# Nanobody designs against a Roseateles leucine rich repeat variant

The target was a leucine rich repeat variant from unclassified Roseateles.

Target sequence: MICSAEEFARLRISQIPAEQERAGSDDAPADVWLAVIERYPDMREWVANNKTVPLEVLDRLANDPSTAVRYTVAGKRKLSQDLQRALMRDPDSSVRHALACNAKCDTAVLAELTSDEEPFVSDAAKKRLQVRSGAL

Starting nanobody, numbered sequentially along the chain: QVQLQESGGGLVQSGGSLRLSCAASRNIAIFRSFGWYRQAPGNQRELVASITLSGSTKYVDSVKGRFTISRDIAENTVYLQMNSLNPEDTAVYYCKGTAYEDDDFYDYWGKGTQVTVSS

The two are predicted to dock like this:
Amino acid sequence: MICSAEEFARLRISQIPAEQERAGSDDAPADVWLAVIERYPDMREWVANNKTVPLEVLDRLANDPSTAVRYTVAGKRKLSQDLQRALMRDPDSSVRHALACNAKCDTAVLAELTSDEEPFVSDAAKKRLQVRSGAL
Amino acid sequence: QVQLQESGGGLVQSGGSLRLSCAASRNIAIFRSFGWYRQAPGNQRELVASITLSGSTKYVDSVKGRFTISRDIAENTVYLQMNSLNPEDTAVYYCKGTAYEDDDFYDYWGKGTQVTVSS
């Protein structure tokens, strides 16, 4: 368990592989995640990358001004349908592409992404839907 | 499959400049990050510079103030501007991109371009 924002920051920049793994895999209380978001803005994408981060923290990060943070949120497997619908309308095509590549993206959301103005986004959504229709 | 191709390497005098380019076969907007790495003979490949989707950059201390990584979505290209080159910068330079595809992250490497700095 990660017990403070300072501990997360240390683990994230550590050159020890096991400590970097803890930054990606250990849980933490929600107030620790929120403290990282407030005190270490350059680490917000790594909060989103953590496997245990709760949905309420992801909801906060989905509105982050950084494209890199929102891109990371779009790849998370626990996204609510509301969050997916917000991300499919993200102004940055990188974020919409990441959502189209997400195996947990809802089929209705993927269907809308097939009409995205950016060909690399719409093509990714079509490919994902085609894989689903061909699955056993 | 993504292909990355470096260009702009060559021979340059100490104190000179080069600009490396990394062209991608797919839209560079799909990449979470790009990095330039270098490998001198007998050494391990080392990170030189990196850039994220937000434009945030990082540099190894030995190149800070001399090298600039950038990306141009319209040109679909990542650049490394190398100024004030010295012989210790001599290496093969590699472009690396990390993209989210098919529900996973994949690393793609270019074939490398030789940079030789003569004294």

All structures and binding effects described here were computed, not measured.

## Design 1: L53Y/A99Y

In the starting nanobody, Leu53 of CDR2 lay against target Thr67, Ala68, Tyr71 and Ser94, while Ala99 of CDR3 only grazed Tyr71. Changing both to tyrosine was predicted to diminish binding greatly. No reliable bound arrangement emerged. Either ring may have crowded the surface around Tyr71, but their effects could not be separated.

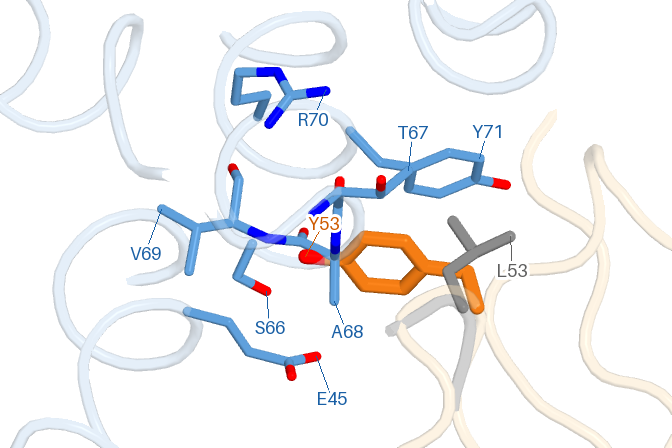
L53Y is overlaid on the earlier pose, with the old side chain gray, the new one orange and target residues, including Thr67, Ala68 and Tyr71, blue. Each close-up shows one of several predicted models, with close polar atoms joined by dashes; the description keeps to bonds found in a majority of the models.

## Design 2: F105L

Phe105 in CDR3, which made only glancing contact with target Tyr71, became leucine. Computed binding went down sharply, and the nanobody could not be placed with confidence. So slight a contact does not explain the loss, though the aromatic ring might have supported the shape of CDR3.

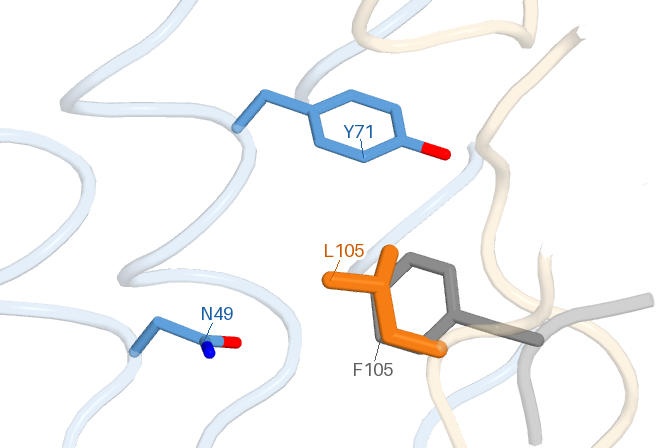
F105L is shown with target Asn49 and Tyr71.

## Design 3: A29P/Y100Q

Ala29 in CDR1 touched target Phe120 and hydrogen-bonded through its backbone to Ser94. Tyr100 in CDR3 made a backbone hydrogen bond to target Tyr71 and nestled among Tyr71, Gly75, Ala98, Cys101 and Asn102. Substituting proline and glutamine, respectively, was predicted to be highly deleterious. The binding mode became uncertain. Proline restricts the backbone and glutamine lacks a broad ring, so either could have been responsible.

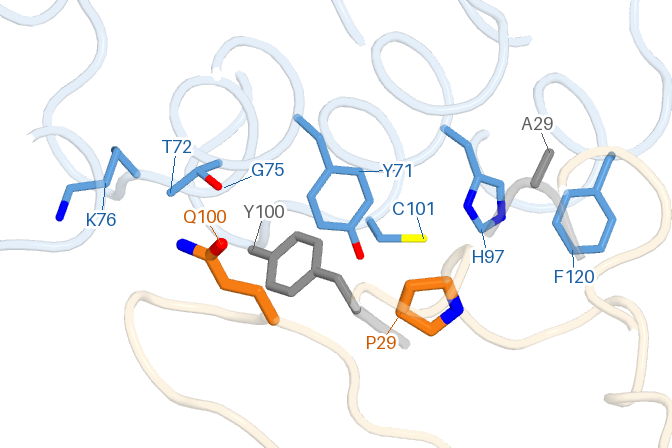
A29P and Y100Q appear with target residues including Tyr71, Gly75, Cys101 and Phe120.

## Design 4: N27E/Y100I

Asn27 in CDR1, resting on target Phe120, became glutamate, and isoleucine replaced the extensively packed Tyr100 of CDR3. Predicted affinity fell relative to the start. Glu27 still touched Phe120, and Ile100 kept both the backbone bond and the packing with target Tyr71, but no longer reached Gly75, Ala98, Cys101 or Asn102. That lost coverage was a plausible cause, although the new charge may also have mattered.

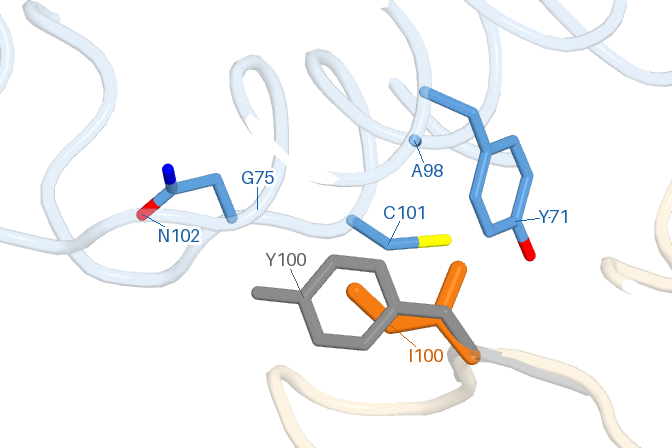
Y100I is shown with target Tyr71, Gly75, Ala98, Cys101 and Asn102.

## Design 5: S54A/D102F

Ser54 in CDR2 brushed target Ser66, Thr67 and Ala68, and Asp102 in CDR3 formed a salt bridge with target Lys127. Making them alanine and phenylalanine was predicted to be severely damaging. The modelled complex was too uncertain to interpret. Phenylalanine cannot form a salt bridge, which suggested one cause, but the serine hydroxyl was removed at the same time.

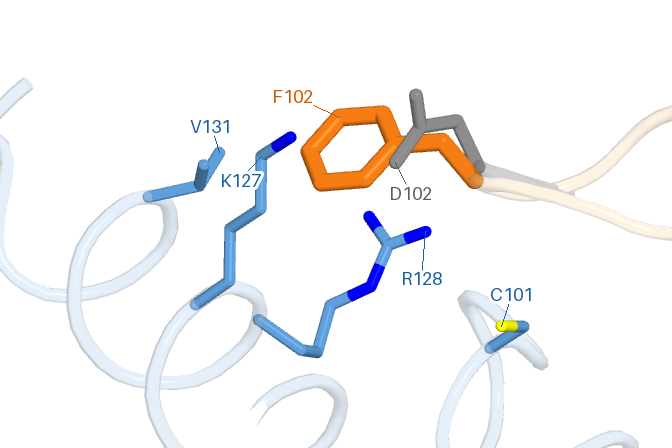
D102F appears with target Cys101, Lys127, Arg128 and Val131.

## Design 6: A99F/D103E

In CDR3, Ala99, at the edge of target Tyr71, became phenylalanine, and Asp103 became glutamate. The aspartate had paired with target Arg77, touched Ala103 and hydrogen-bonded to its backbone, and shared a backbone-to-backbone bond with Cys101. Computed binding went far down, leaving no dependable pose. Glutamate kept the charge, so its extra length, the bulk of Phe99, or both may have upset the loop's fit.

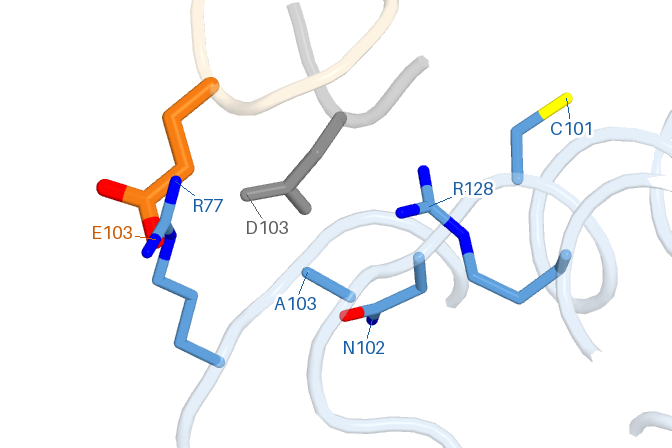
D103E is overlaid on the earlier pose near target Arg77, Cys101 and Ala103.

## Design 7: I30E/L53Y

Ile30 in CDR1 leaned on target His97 and Phe120, with its backbone bonded to Tyr71. It became glutamate, while tyrosine again replaced the binder's Leu53 beside target Thr67 and Ala68. The pair was predicted to diminish binding drastically. No trustworthy contacts could be assigned. Burying a charge against Phe120 could have been costly, as could enlarging residue 53.

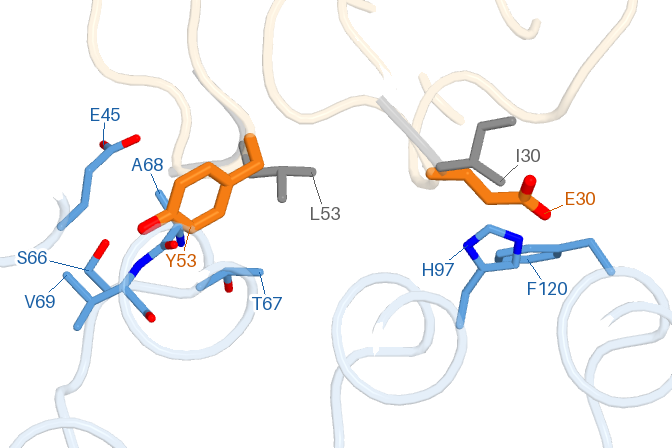
I30E and L53Y are overlaid on the earlier pose near target Thr67, Ala68, His97 and Phe120.

## Design 8: I30L/Y100L

Leucine replaced both the binder's Ile30, next to target His97 and Phe120, and its Tyr100, which spanned the patch between target Tyr71 and Asn102. Predicted affinity fell steeply, and the nanobody's placement was unresolved. Hydrophobic character alone was apparently insufficient, with shape likely to matter at one or both positions.

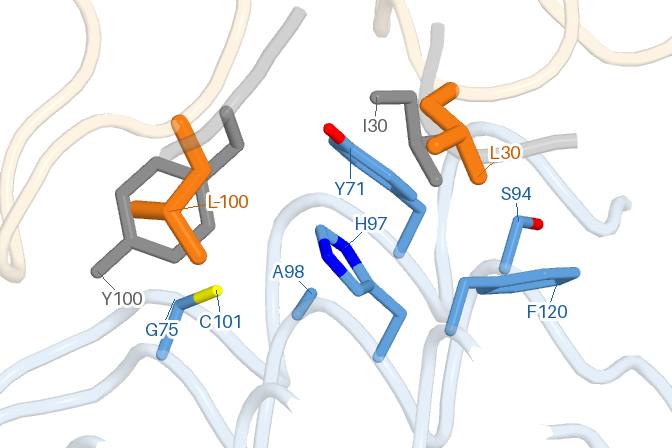
I30L and Y100L appear with target residues including Tyr71, His97, Cys101 and Phe120.

## Design 9: D102Y

Asp102 of CDR3, the partner of target Lys127, was changed on its own to tyrosine. This mutation was predicted to be strongly deleterious, so the starting nanobody remained the current lead. Tyr102 merely skimmed target Cys101, Lys127 and Arg128. The ring seemed to offer little in return for the salt bridge, consistent with the design containing D102F.

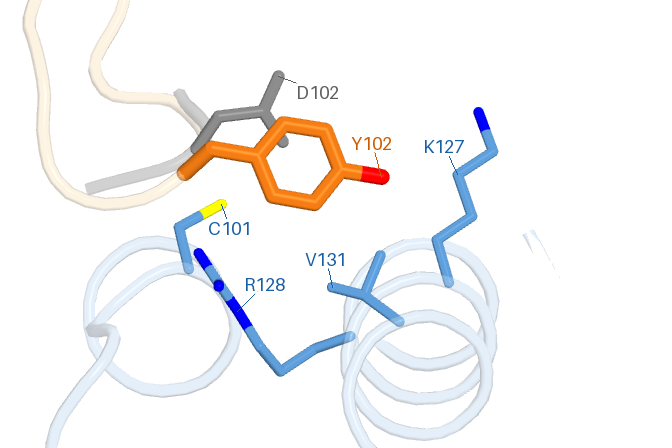
D102Y is shown with target Cys101, Lys127, Arg128 and Val131.

## Design 10: S54D

Ser54 in CDR2, in marginal contact with target Ser66, Thr67 and Ala68, became aspartate. Predicted affinity rose substantially, and this design became the current lead. Asp54 formed a hydrogen bond with Ser66, just ahead of the helix containing Thr67 and Ala68. A carboxylate suits the exposed backbone NH groups at the start of a helix, which may have added to the benefit.

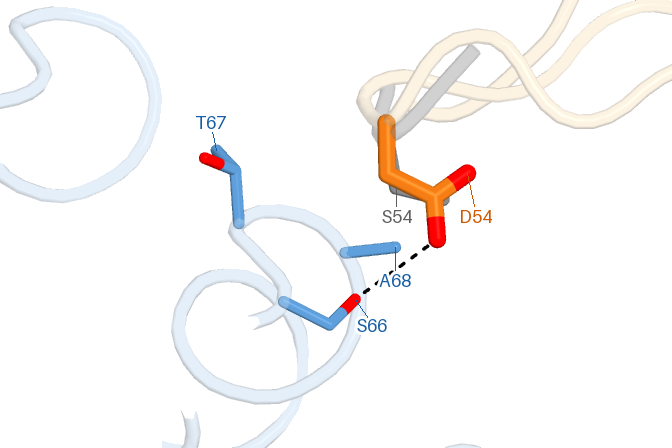
S54D appears with target Ser66, Thr67 and Ala68.

## Design 11: L53I/F105W

With S54D retained, the binder's Leu53, against target Thr67, Ala68, Tyr71 and Ser94, became isoleucine. Its Phe105, which rested on Tyr71 in the current lead, became tryptophan. Together the mutations were predicted to boost binding, and both were carried forward.

Each new side chain kept its predecessor's partners. Elsewhere, binder Asp54 gained packing with target Thr67 and Ala68, while binder Tyr100 lost a hydrogen bond to the backbone of target Gly75. Isoleucine may have seated CDR2 more closely, or the larger ring may have braced CDR3, but neither mutation was tested alone.

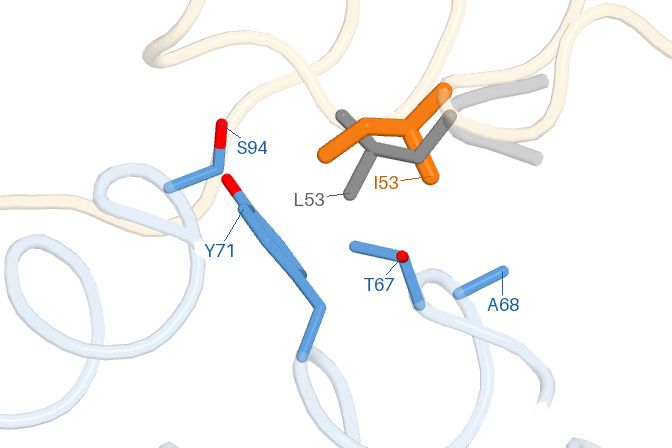
L53I is shown with target Thr67, Ala68, Tyr71 and Ser94.

## Design 12: S56R

Ser56 in CDR2 had no persistent contact with the target. Arginine here was predicted to be neutral against the current lead, L53I/S54D/F105W, and was not kept. Arg56 formed a salt bridge with target Glu45. The binder's Arg32 and Trp105 also gained contacts with target Thr72, and its Tyr100 regained the bond to Gly75. The cost of desolvating and ordering a flexible side chain may have offset these additions.

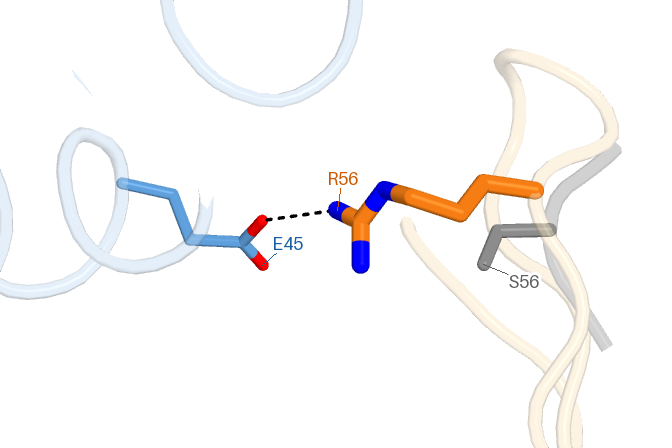
S56R appears with target Glu45.

## Design 13: R32Y/S56R

In the current lead, Arg32 of CDR1 formed a salt bridge with target Glu45 and lay against Tyr71. It became tyrosine, and the binder's unengaged Ser56 again became arginine. Computed binding stayed about level, and neither mutation was adopted. Tyr32 hydrogen-bonded to Glu45 and touched target Ala68 and Tyr71, while Arg56 took over the salt bridge. One arrangement seemingly substituted for the other.

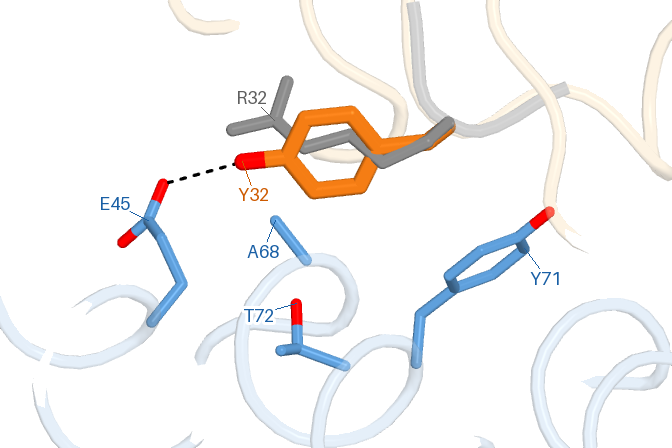
R32Y is shown with target Glu45, Ala68, Tyr71 and Thr72.

## Design 14: D54Y/Y100Q

The binder's Asp54 sat snugly against target Ser66, Thr67 and Ala68, hydrogen-bonding to the serine and to the backbone of the other two. It became tyrosine, while glutamine replaced binder Tyr100 on the patch between target Tyr71 and Asn102. The combination was predicted to be very damaging and gave no credible complex. Losing the carboxylate at the helix end, the ring in CDR3, or both could account for this.

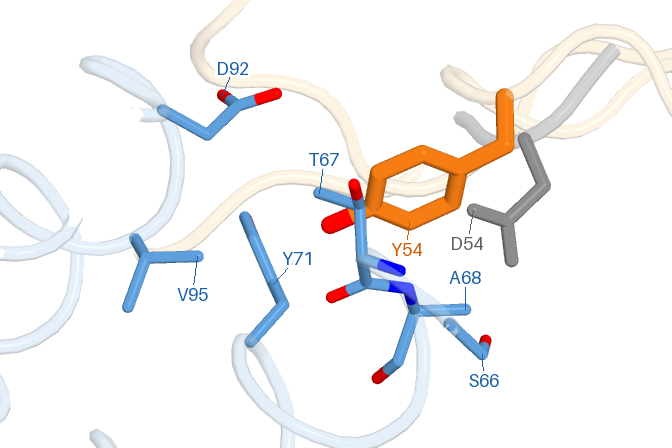
D54Y is overlaid on the earlier pose near target Ser66, Thr67 and Ala68.

## Design 15: A29R

Ala29 in CDR1, touching target Phe120 and bonded through its backbone to Ser94, became arginine. The mutation was predicted to be tolerated, with no clear gain, and the current lead stood. Arg29 preserved both contacts and added a hydrogen bond to target Ser93 and a salt bridge to Glu118. Binder Asp54 gained a hydrogen bond to target Thr67 but lost packing with Ala68. Competition from water may have left the new polar contacts worth little.

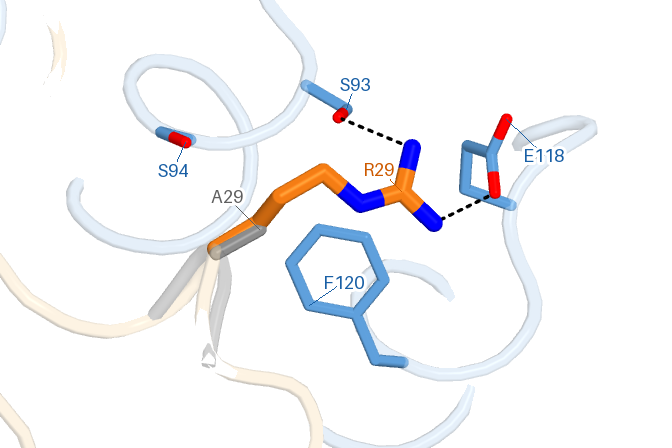
A29R appears with target Ser93, Ser94, Glu118 and Phe120.

## Design 16: Y100F

Phenylalanine removed only the hydroxyl from CDR3's Tyr100, which contacted target Tyr71, Gly75, Ala98, Cys101 and Asn102. Predicted affinity was essentially unchanged, and tyrosine was retained. Phe100 kept all that packing and the backbone bond to Tyr71, while binder Asp54 shifted its contacts as in the previous design. The ring therefore seemed more important than the hydroxyl.

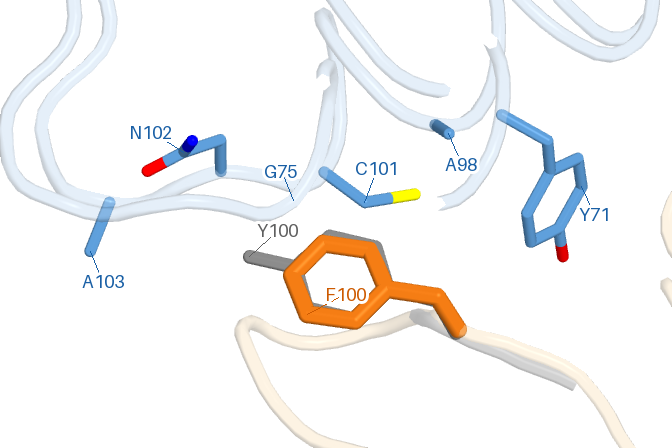
Y100F is shown with target residues including Tyr71, Gly75, Ala98, Cys101 and Asn102.

## Final sequence: L53I/S54D/F105W

Design 11 was the best overall, with far stronger predicted binding than the start and a confidently modelled interface.

Final nanobody: QVQLQESGGGLVQSGGSLRLSCAASRNIAIFRSFGWYRQAPGNQRELVASITIDGSTKYVDSVKGRFTISRDIAENTVYLQMNSLNPEDTAVYYCKGTAYEDDDWYDYWGKGTQVTVSS

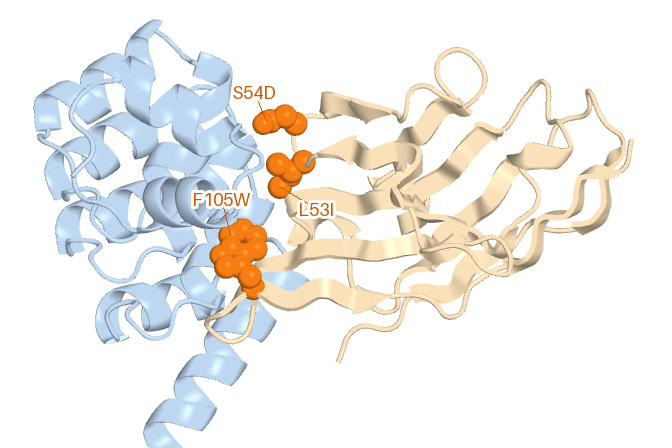
The final complex shows the target in pale blue and the binder in pale orange, with the L53I/S54D/F105W side chains as orange spheres.

## What the predictions favored

The predictions favored a binder that surrounded target Tyr71 with Ile30, Arg32, Ile53, Tyr100 and Trp105. The clearest gain came from binder Asp54, a short acidic side chain at the helix start beside target Ser66. On the binder, the preferred pattern also had isoleucine at 30, a branched aliphatic residue at 53, tyrosine or phenylalanine at 100, and an aromatic ring at 105. Its Asp102 and Asp103 met target Lys127 and Arg77, though only Asp102 was tested alone.

The single mutations to avoid were F105L and D102Y. Pairs that put tyrosine at binder position 53 or 54, a large ring at 99, proline at 29 or a nonaromatic residue at 100 also lowered computed binding, although individual blame remained uncertain. Extra salt bridges from binder positions 29 and 56 brought no predicted advantage.